Student: The target is UPF0225 protein ACH61_02400, with this sequence: MHTRAPPRSAGRSRSACHTERMHPADSCPCGSRRHYADCCRPAHLGEEPSPTAERLMRSRFSANVLGSAPYLLASWHPSTRPSRIDLDDDVRWRRLQIVDTVGGGEGDEEGLVEFRASYHSPAGAGLVHERSRFVRETGRWLYLDGEMLGDGS

The starting nanobody, numbered sequentially along its chain, is: QVQLQESGGGLVQAGGSLRLSCAASGGTSSLYLMGWFRQAPGKEREFVAASSRISHYKYYADSVRGRFTISRDNAKNTVYLEMNSLKPEDTAVYYCAAGRRSSFVDFWGGGGDFWGQGTQVTVSS

Predicted starting complex, target first:
Amino acid sequence: MHTRAPPRSAGRSRSACHTERMHPADSCPCGSRRHYADCCRPAHLGEEPSPTAERLMRSRFSANVLGSAPYLLASWHPSTRPSRIDLDDDVRWRRLQIVDTVGGGEGDEEGLVEFRASYHSPAGAGLVHERSRFVRETGRWLYLDGEMLGDGS
Amino acid sequence: QVQLQESGGGLVQAGGSLRLSCAASGGTSSLYLMGWFRQAPGKEREFVAASSRISHYKYYADSVRGRFTISRDNAKNTVYLEMNSLKPEDTAVYYCAAGRRSSFVDFWGGGGDFWGQGTQVTVSS
Repeated sequence: MHTRAPPRSAGRSRSACHTERMHPADSCPCGSRRHYADCCRPAHLGEEPSPTAERLMRSRFSANVLGSAPYLLASWHPSTRPSRIDLDDDVRWRRLQIVDTVGGGEGDEEGLVEFRASYHSPAGAGLVHERSRFVRETGRWLYLDGEMLGDGS
Repeated sequence: QVQLQESGGGLVQAGGSLRLSCAASGGTSSLYLMGWFRQAPGKEREFVAASSRISHYKYYADSVRGRFTISRDNAKNTVYLEMNSLKPEDTAVYYCAAGRRSSFVDFWGGGGDFWGQGTQVTVSS
């Protein structure tokens, strides 16, 4: 979202940036109980890097809710990131619960964030339980990868 | 442990379509990525497509983008590959693979944790 482009044209029936569909005064989708403008929006707009791994995780959850593939890719470490992603499913993310963190503070270079994210889909309600790794490079926290915590694989 | 079973391979004329299926069993709730690789005679195994569980992220090799579609049915623990506009160069053994982590670069580089036995797809001219 670092573009200087003039207003869009062809195909303008959809927003040019998903963050523009969320009013700043709306509650942040990440569940922090803060306004979007004071929680995830500065990260989504590239105005302020997330100060901790947990804050980055919350911003990525909000980006999934808003359908912002550009933000998901921009916050993903290059060594593990796909070159592009398609967000073309019927998954409706509902709630994020941060279960635990290990490291990932403002002075750290690595962090783990364990979370549960509930969703609805055509197949019904579901839950994702993931432990995610984060690394800090050049002053920015980046998502490295995640591991599903399931039925004991 | 996790087991993957492919089905749906066969012989088809160029321009035709096939649908591959891969059913997973044994601890499948931990599978983050599922996808497809292929190996043509005399060539190295190459990545075809992958799908994540969380947000249904999908990713395709450039050679199949626009012709193949990956989908995933988590209730059946099955991943599908719809192959359209098939060409003779698509002839290969197609392998299902799964991984526990969301590292797409590791996955498409052949780093899947679990692999199926493969199913033959032959596209005749």

Tutor: All structures and binding effects here are computed predictions rather than measurements.

Student: Imagine the starting binder with His56Trp/Tyr57Gln. How does its affinity compare?

Tutor: Its predicted affinity is far lower. Both positions are in CDR2. His56 only grazes the target, but Tyr57 hydrogen-bonds to the target's Asn64 and packs against Leu72, Trp76, Ile85 and Leu87. Glutamine probably fills that hydrophobic patch poorly, though the variant has no reliable pose to inspect.

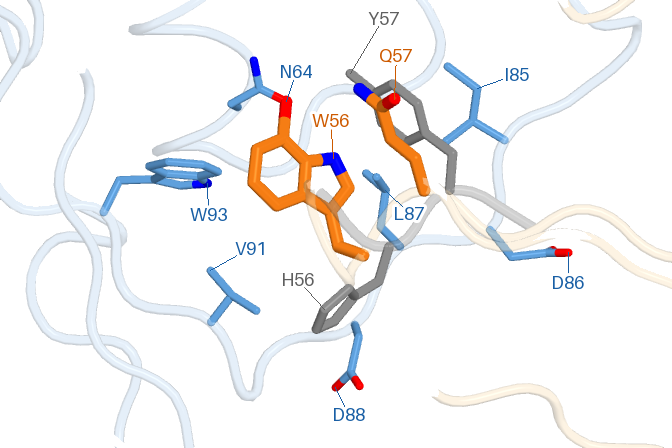
His56Trp/Tyr57Gln near the target's Asn64, Leu87 and Asp88, with old side chains gray, new ones orange and target residues blue. Throughout, dashed lines are the polar contacts of just the one model drawn; the discussion ignores those that don't recur across predictions.

Student: What is the net effect of Ser29Arg/Ser30Asp/Tyr57Leu?

Tutor: A large predicted loss, with no dependable pose. The CDR1 serines merely brush the target around Met148. Leucine keeps position 57 hydrophobic but lacks the ring and hydroxyl, which may matter more than the new charges.

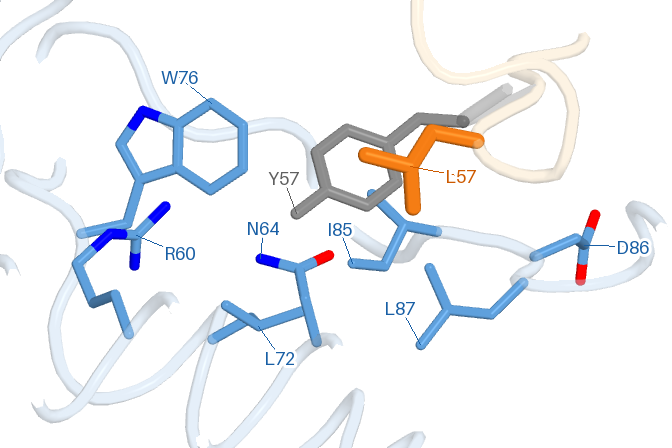
Tyr57Leu, laid onto the earlier pose, near the target's Asn64, Leu72 and Trp76.

Student: Does Ser29Arg/Tyr57Arg/Arg101Gln weaken or strengthen the grip?

Tutor: It is predicted to weaken it greatly, and placement is again uncertain. Arginine brings charge to Tyr57's hydrophobic site, while glutamine cannot keep the salt bridges from CDR3's Arg101 to the target's Asp145 and Glu147. Either could be costly.

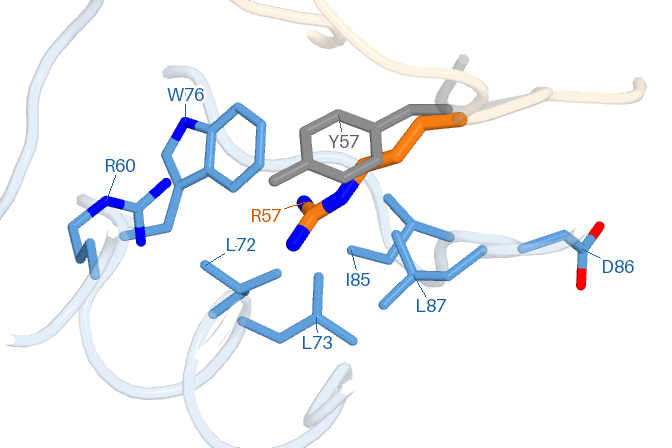
Tyr57Arg, laid onto the earlier pose, near the target's Arg60, Leu72 and Trp76.

Student: How does affinity compare with Arg100Phe/Val105Arg?

Tutor: Predicted affinity is higher, making this the current lead. In CDR3, position 100 hardly meets the target with either side chain. Val105 rests on the target's Ser79 and Thr80; arginine keeps the Ser79 contact and hydrogen-bonds to Pro78's backbone. That may help, as may a new backbone bond from the binder's His56 to the target's Asp88.

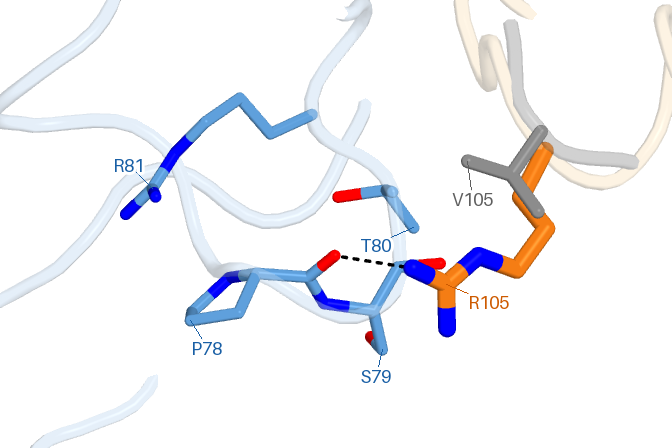
Val105Arg beside the target's Pro78, Ser79 and Thr80.

Student: What does Tyr32Gln/Ser55Gly/Tyr57Asp do to binding overall?

Tutor: It brings a large predicted loss and no trustworthy pose. CDR2's Ser55 makes little contact, but CDR1's Tyr32 hydrogen-bonds to the target's Glu130 and lies along Gly146 to Met148. Both tyrosine rings go, and aspartate seems especially ill-suited to the hydrophobic patch around position 57.

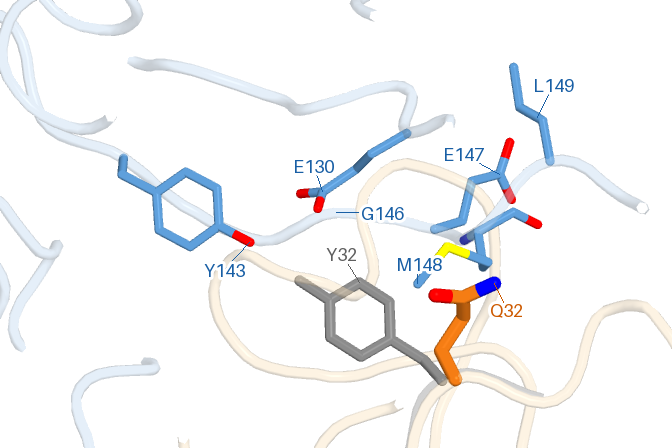
Tyr32Gln, laid onto the earlier pose, near the target's Glu130, Gly146 and Met148.

Student: Is the grip tighter or looser with Tyr32Asn/Ile54Ser/Phe100Lys?

Tutor: Tighter, by prediction, so this becomes the current lead. Asn32 retains only the packing on the target's Met148. In CDR2, position 54 gives up isoleucine's contacts with the target's Trp93, Tyr119 and Val128, and serine takes over hydrogen bonding to Glu130. Lys100 stays peripheral. Smaller side chains may let the loop reseat: the binder's His56 now bonds to the target's Tyr119, although some backbone bonds elsewhere disappear.

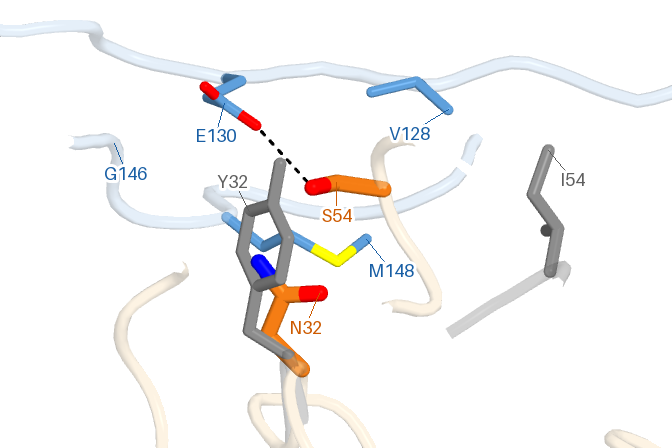
Ile54Ser/Tyr32Asn near the target's Glu130 and Met148, with the old binder laid onto the new pose.

Student: Suppose the current lead carries Ser54Tyr/Ser102Asp. What happens to affinity?

Tutor: Modelled affinity falls sharply. Tyr54 packs on the target's Val128 and Met148 but loses the Glu130 bond. CDR3's Ser102 hydrogen-bonds to the target's Tyr143 and Gly146's backbone; aspartate loses those bonds and puts negative charge near Asp145, which plausibly repels it.

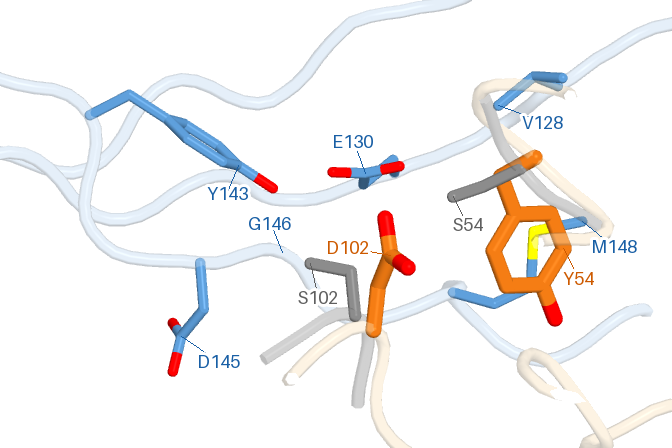
Ser54Tyr/Ser102Asp near the target's Glu130, Tyr143 and Gly146.

Student: And the net effect of Ser54Tyr/Ser102Tyr/Phe104His?

Tutor: A large computed loss. Tyr54 behaves as before, and Tyr102 leans on the target's Asp145 without serine's hydrogen bonds. The more polar His104 loses phenylalanine's packing on the target's Pro82, and the binder's Arg101 loses its Asp145 bridge. Since this variant and the previous one share Ser54Tyr, position 102 cannot be blamed alone.

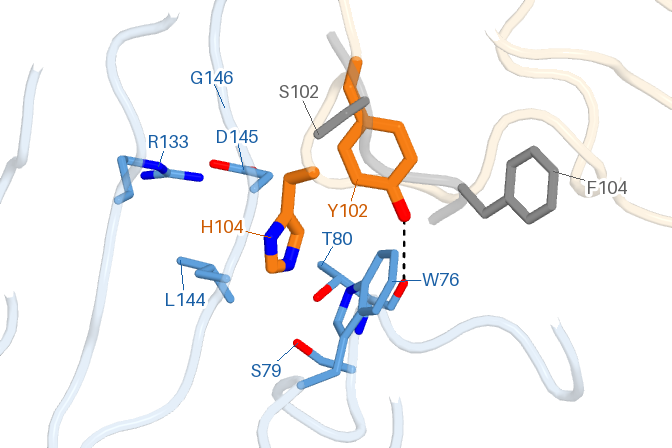
Ser102Tyr/Phe104His near the target's Thr80, Asp145 and Gly146.

Student: Does His56Trp/Lys58Tyr/Ser103Asn strengthen or weaken the hold?

Tutor: The predicted hold is much weaker. Trp56 still touches the target's Trp93 but loses histidine's contacts with Val91 and Tyr119, perhaps through bulk. Tyr58 keeps a backbone bond to the target's Asp86 and adds a hydrogen bond to Asp88, yet removes a positive charge beside those acids. In CDR3, position 103 switches from the target's Asp145 to Thr80.

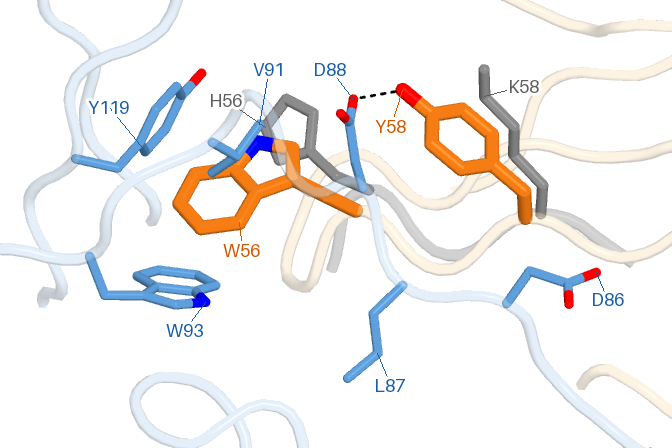
His56Trp/Lys58Tyr near the target's Asp88, Trp93 and Tyr119.

Student: Where does Leu31Lys/Tyr59Lys/Arg105Thr leave affinity?

Tutor: Far lower in the prediction, without a credible pose. Leu31 in CDR1 and Arg105 make only light contact in the current lead, whereas CDR2's Tyr59 packs on the target's Pro82 and Ile85. Lysine may lose that packing and sit badly near the target's Arg84.

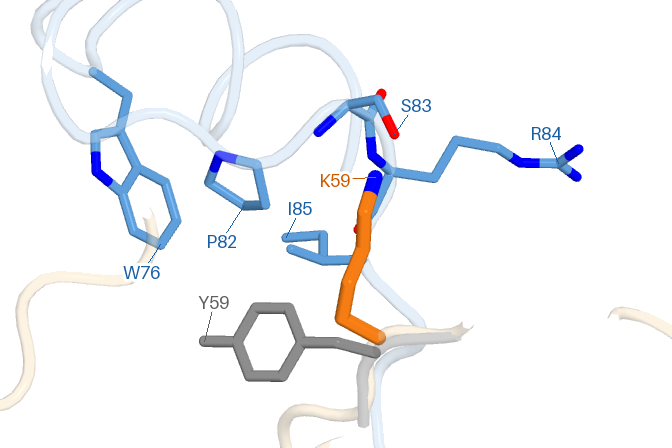
Tyr59Lys, laid onto the earlier pose, near the target's Pro82, Arg84 and Ile85.

Student: What is the net result of Ser55Gly/Ser103Asn/Trp108Glu?

Tutor: A predicted gain, and it becomes the current lead. Asn103 again moves from the target's Asp145 to Thr80. Gly55 scarcely touches the target, and CDR3's position 108 has no lasting contact either way. Glycine may let CDR2 bend differently: the binder's Ser54 leaves Glu130 for the target's Trp93 and Tyr119, while His56 releases its Tyr119 bond. No replacement is isolated, though.

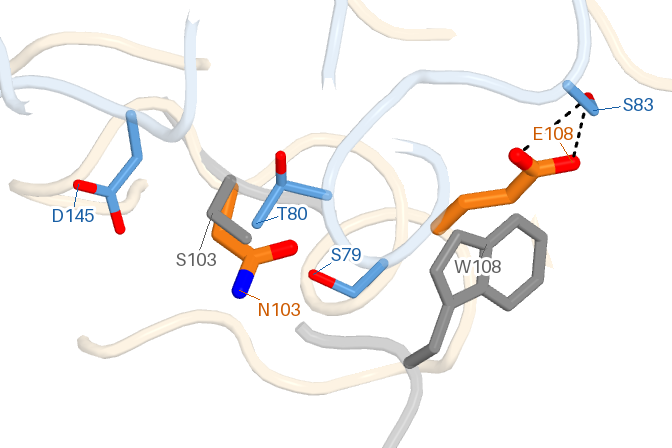
Ser103Asn/Trp108Glu with the target's Thr80 and Asp145.

Student: How does Tyr57Arg/Asn103Gln affect the grip?

Tutor: It is predicted to weaken it greatly. The binder adopts a different pose, with Arg57 bridging to the target's Glu130 and Gln103 leaving Thr80 for Val91, Trp93 and Tyr119. The new salt bridge apparently cannot make up for abandoning tyrosine's hydrophobic site.

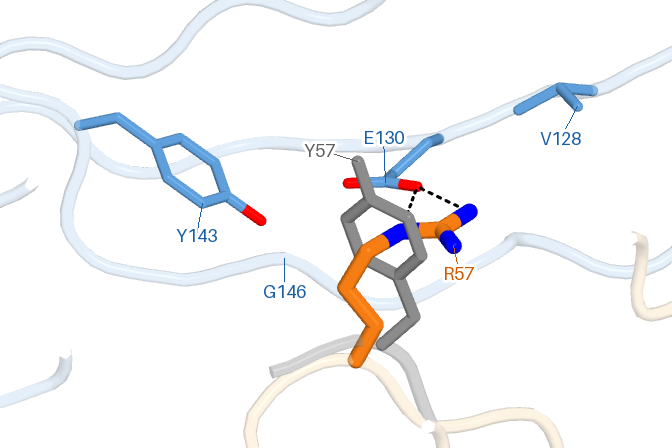
Tyr57Arg near the target's Glu130 and Tyr143, with the old binder laid onto the new pose.

Student: Imagine Ser54Leu/His56Phe/Tyr59Arg. How does affinity compare?

Tutor: Predicted affinity is far lower. Leu54 shifts to the target's Phe115, Val128 and Glu130. Phe56 keeps aromatic packing but loses histidine's hydrogen bonds to the target's Trp93 and Asp88's backbone. Arg59 bonds to the target's Ser83 and Arg84's backbone, but sets like charges close together. The added contacts seem not to repay the disturbance to CDR2.

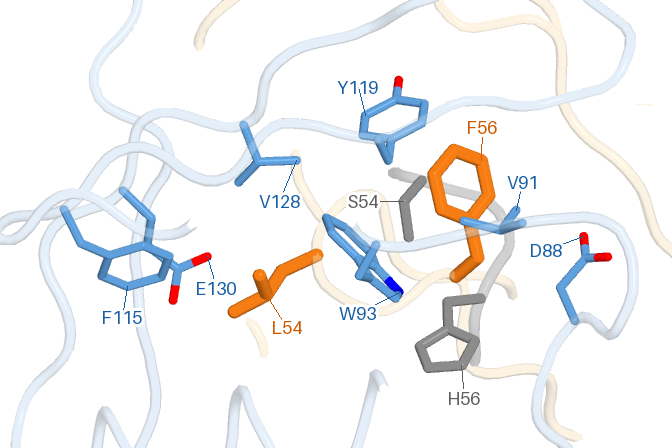
His56Phe/Ser54Leu near the target's Trp93, Phe115 and Tyr119.

Student: What is the net effect of Gly55Thr/Tyr57Phe?

Tutor: A predicted loss, though milder. Phe57 preserves the hydrophobic packing but has no hydroxyl for the target's Asn64. Thr55 makes little contact, yet the binder's Ser54 returns to the target's Glu130 and His56 to Tyr119, as before glycine arrived. Either the missing hydroxyl or that shift could matter.

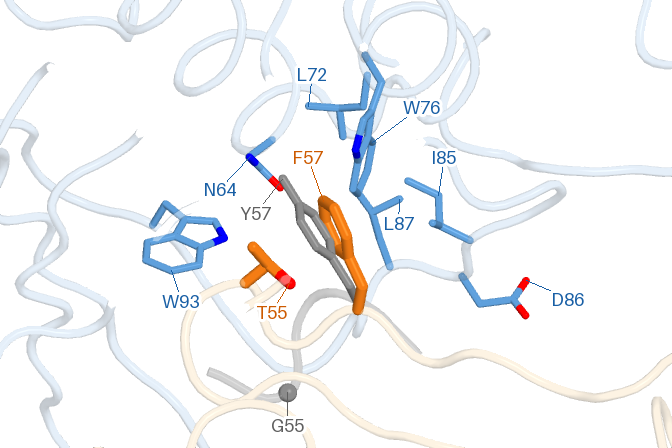
Tyr57Phe/Gly55Thr near the target's Asn64, Trp76 and Trp93.

Student: Does Gly55Arg/Tyr57His/Phe104Tyr tighten or loosen the hold?

Tutor: It loosens the modelled hold greatly. Arg55 bridges to the target's Glu130 but approaches the like-charged Arg60, and CDR2 shifts back again. His57 keeps the bond to the target's Asn64 but no longer reaches Leu72. Tyr104 loses packing on the target's Trp76 and a backbone bond to Thr80, suggesting little room for its hydroxyl.

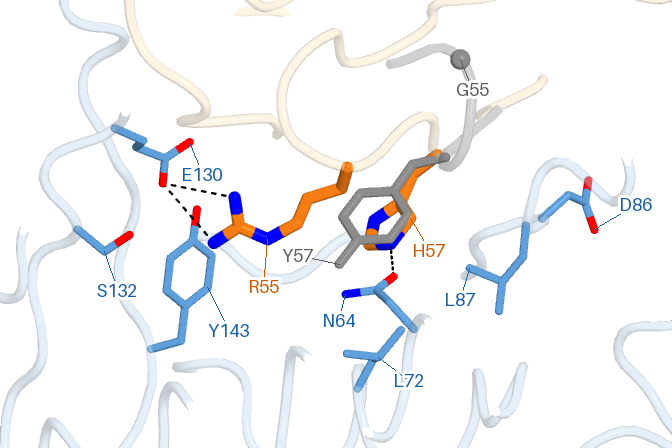
Tyr57His/Gly55Arg near the target's Asn64, Leu72 and Glu130.

Student: How does affinity compare with Ser52Asn/Asp106Ser?

Tutor: It is predicted to be higher, and this becomes the current lead. Neither position 52 in CDR2 nor 106 in CDR3 makes sustained contact with the target, before or after, so the contacts do not explain the gain.

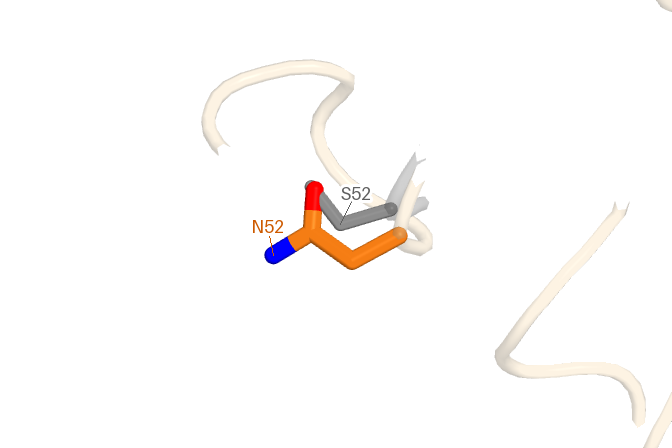
Ser52Asn, with no target residue close enough to be drawn.

Student: What does Ser30Tyr/Gly55Lys do on balance?

Tutor: It gives a predicted loss. Tyr30 reaches the target's Gly150 and Lys55 packs on Trp93, where the old residues hardly touch anything. But the binder's Ser54 leaves the target's Trp93 and Tyr119, and His56 leaves Asn64. That shift accompanies every replacement of Gly55, suggesting glycine supports the preferred loop shape.

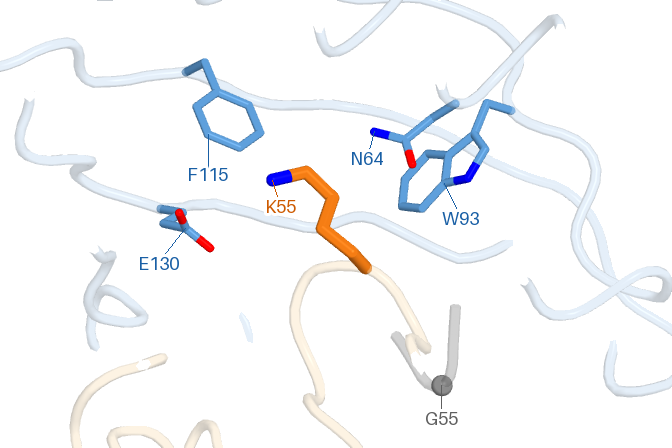
Gly55Lys near the target's Asn64 and Trp93, with the old binder laid onto the new pose.

Student: Does Ser30Tyr/Asn103His/Arg105Lys weaken or strengthen the grip?

Tutor: Neither: the predicted grip is essentially unchanged, so the current lead stays. His103 rests on the target's Thr80 as asparagine does, and Lys105 reproduces arginine's contacts from Pro78 to Thr80. Tyr30 adds packing on the target's Leu149 and Gly150 without evident benefit. Its tolerance here points to Gly55Lys as the previous variant's likely problem.

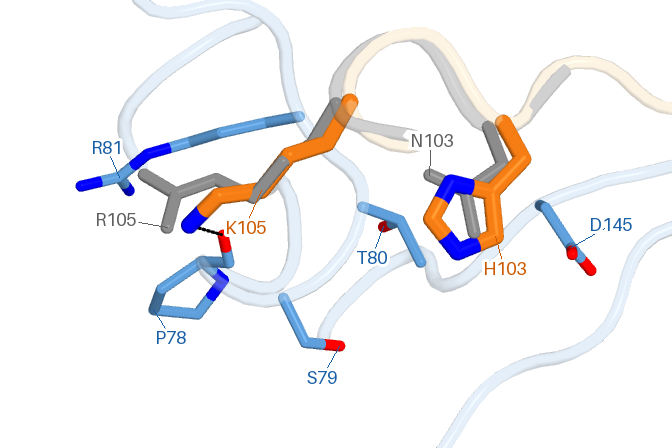
Arg105Lys/Asn103His beside the target's Pro78, Ser79 and Thr80.

Student: Which design is best overall?

Tutor: The current lead, with a confidently modelled interface and far better predicted binding than the start. It carries Tyr32Asn/Ser52Asn/Ile54Ser/Ser55Gly/Arg100Lys/Ser103Asn/Val105Arg/Asp106Ser/Trp108Glu: QVQLQESGGGLVQAGGSLRLSCAASGGTSSLNLMGWFRQAPGKEREFVAASNRSGHYKYYADSVRGRFTISRDNAKNTVYLEMNSLKPEDTAVYYCAAGKRSNFRSFEGGGGDFWGQGTQVTVSS

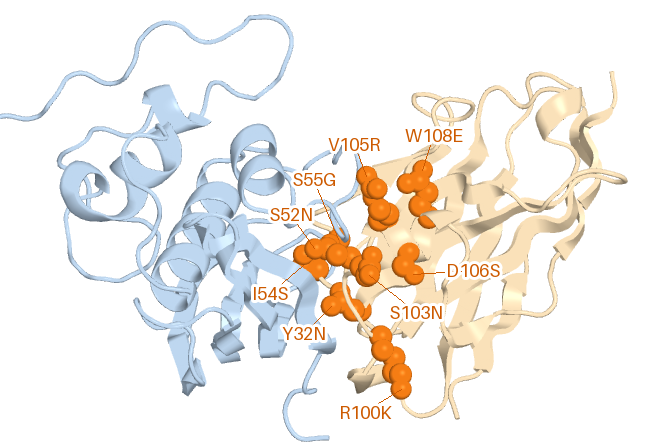
The whole final complex, with the target pale blue, the binder pale orange and side chains differing from the start as orange spheres.

Student: What does this target want from a binder?

Tutor: The predictions favor an interface carried by CDR2 and CDR3, although replacements come in groups, so individual preferences are inferences. In CDR2, Tyr57 offers a ring to the target's Leu72, Trp76, Ile85 and Leu87 and a hydroxyl to Asn64; every variant replacing it fares worse. Around it, they favor small Ser54, flexible Gly55, hydrogen-bonding His56, positive Lys58 by the target's Asp88, and aromatic Tyr59.

In CDR3, they favor positive Arg101 facing the target's Asp145 and Glu147, small polar Ser102 against Tyr143 and Gly146, and hydrophobic Phe104 on Trp76 and Pro82. Arginine or lysine at 105 suits the target's Pro78 backbone. They disfavor charge at 57, positive charge at 59, bulk at 54 to 56, and new contacts that come at the expense of these anchors.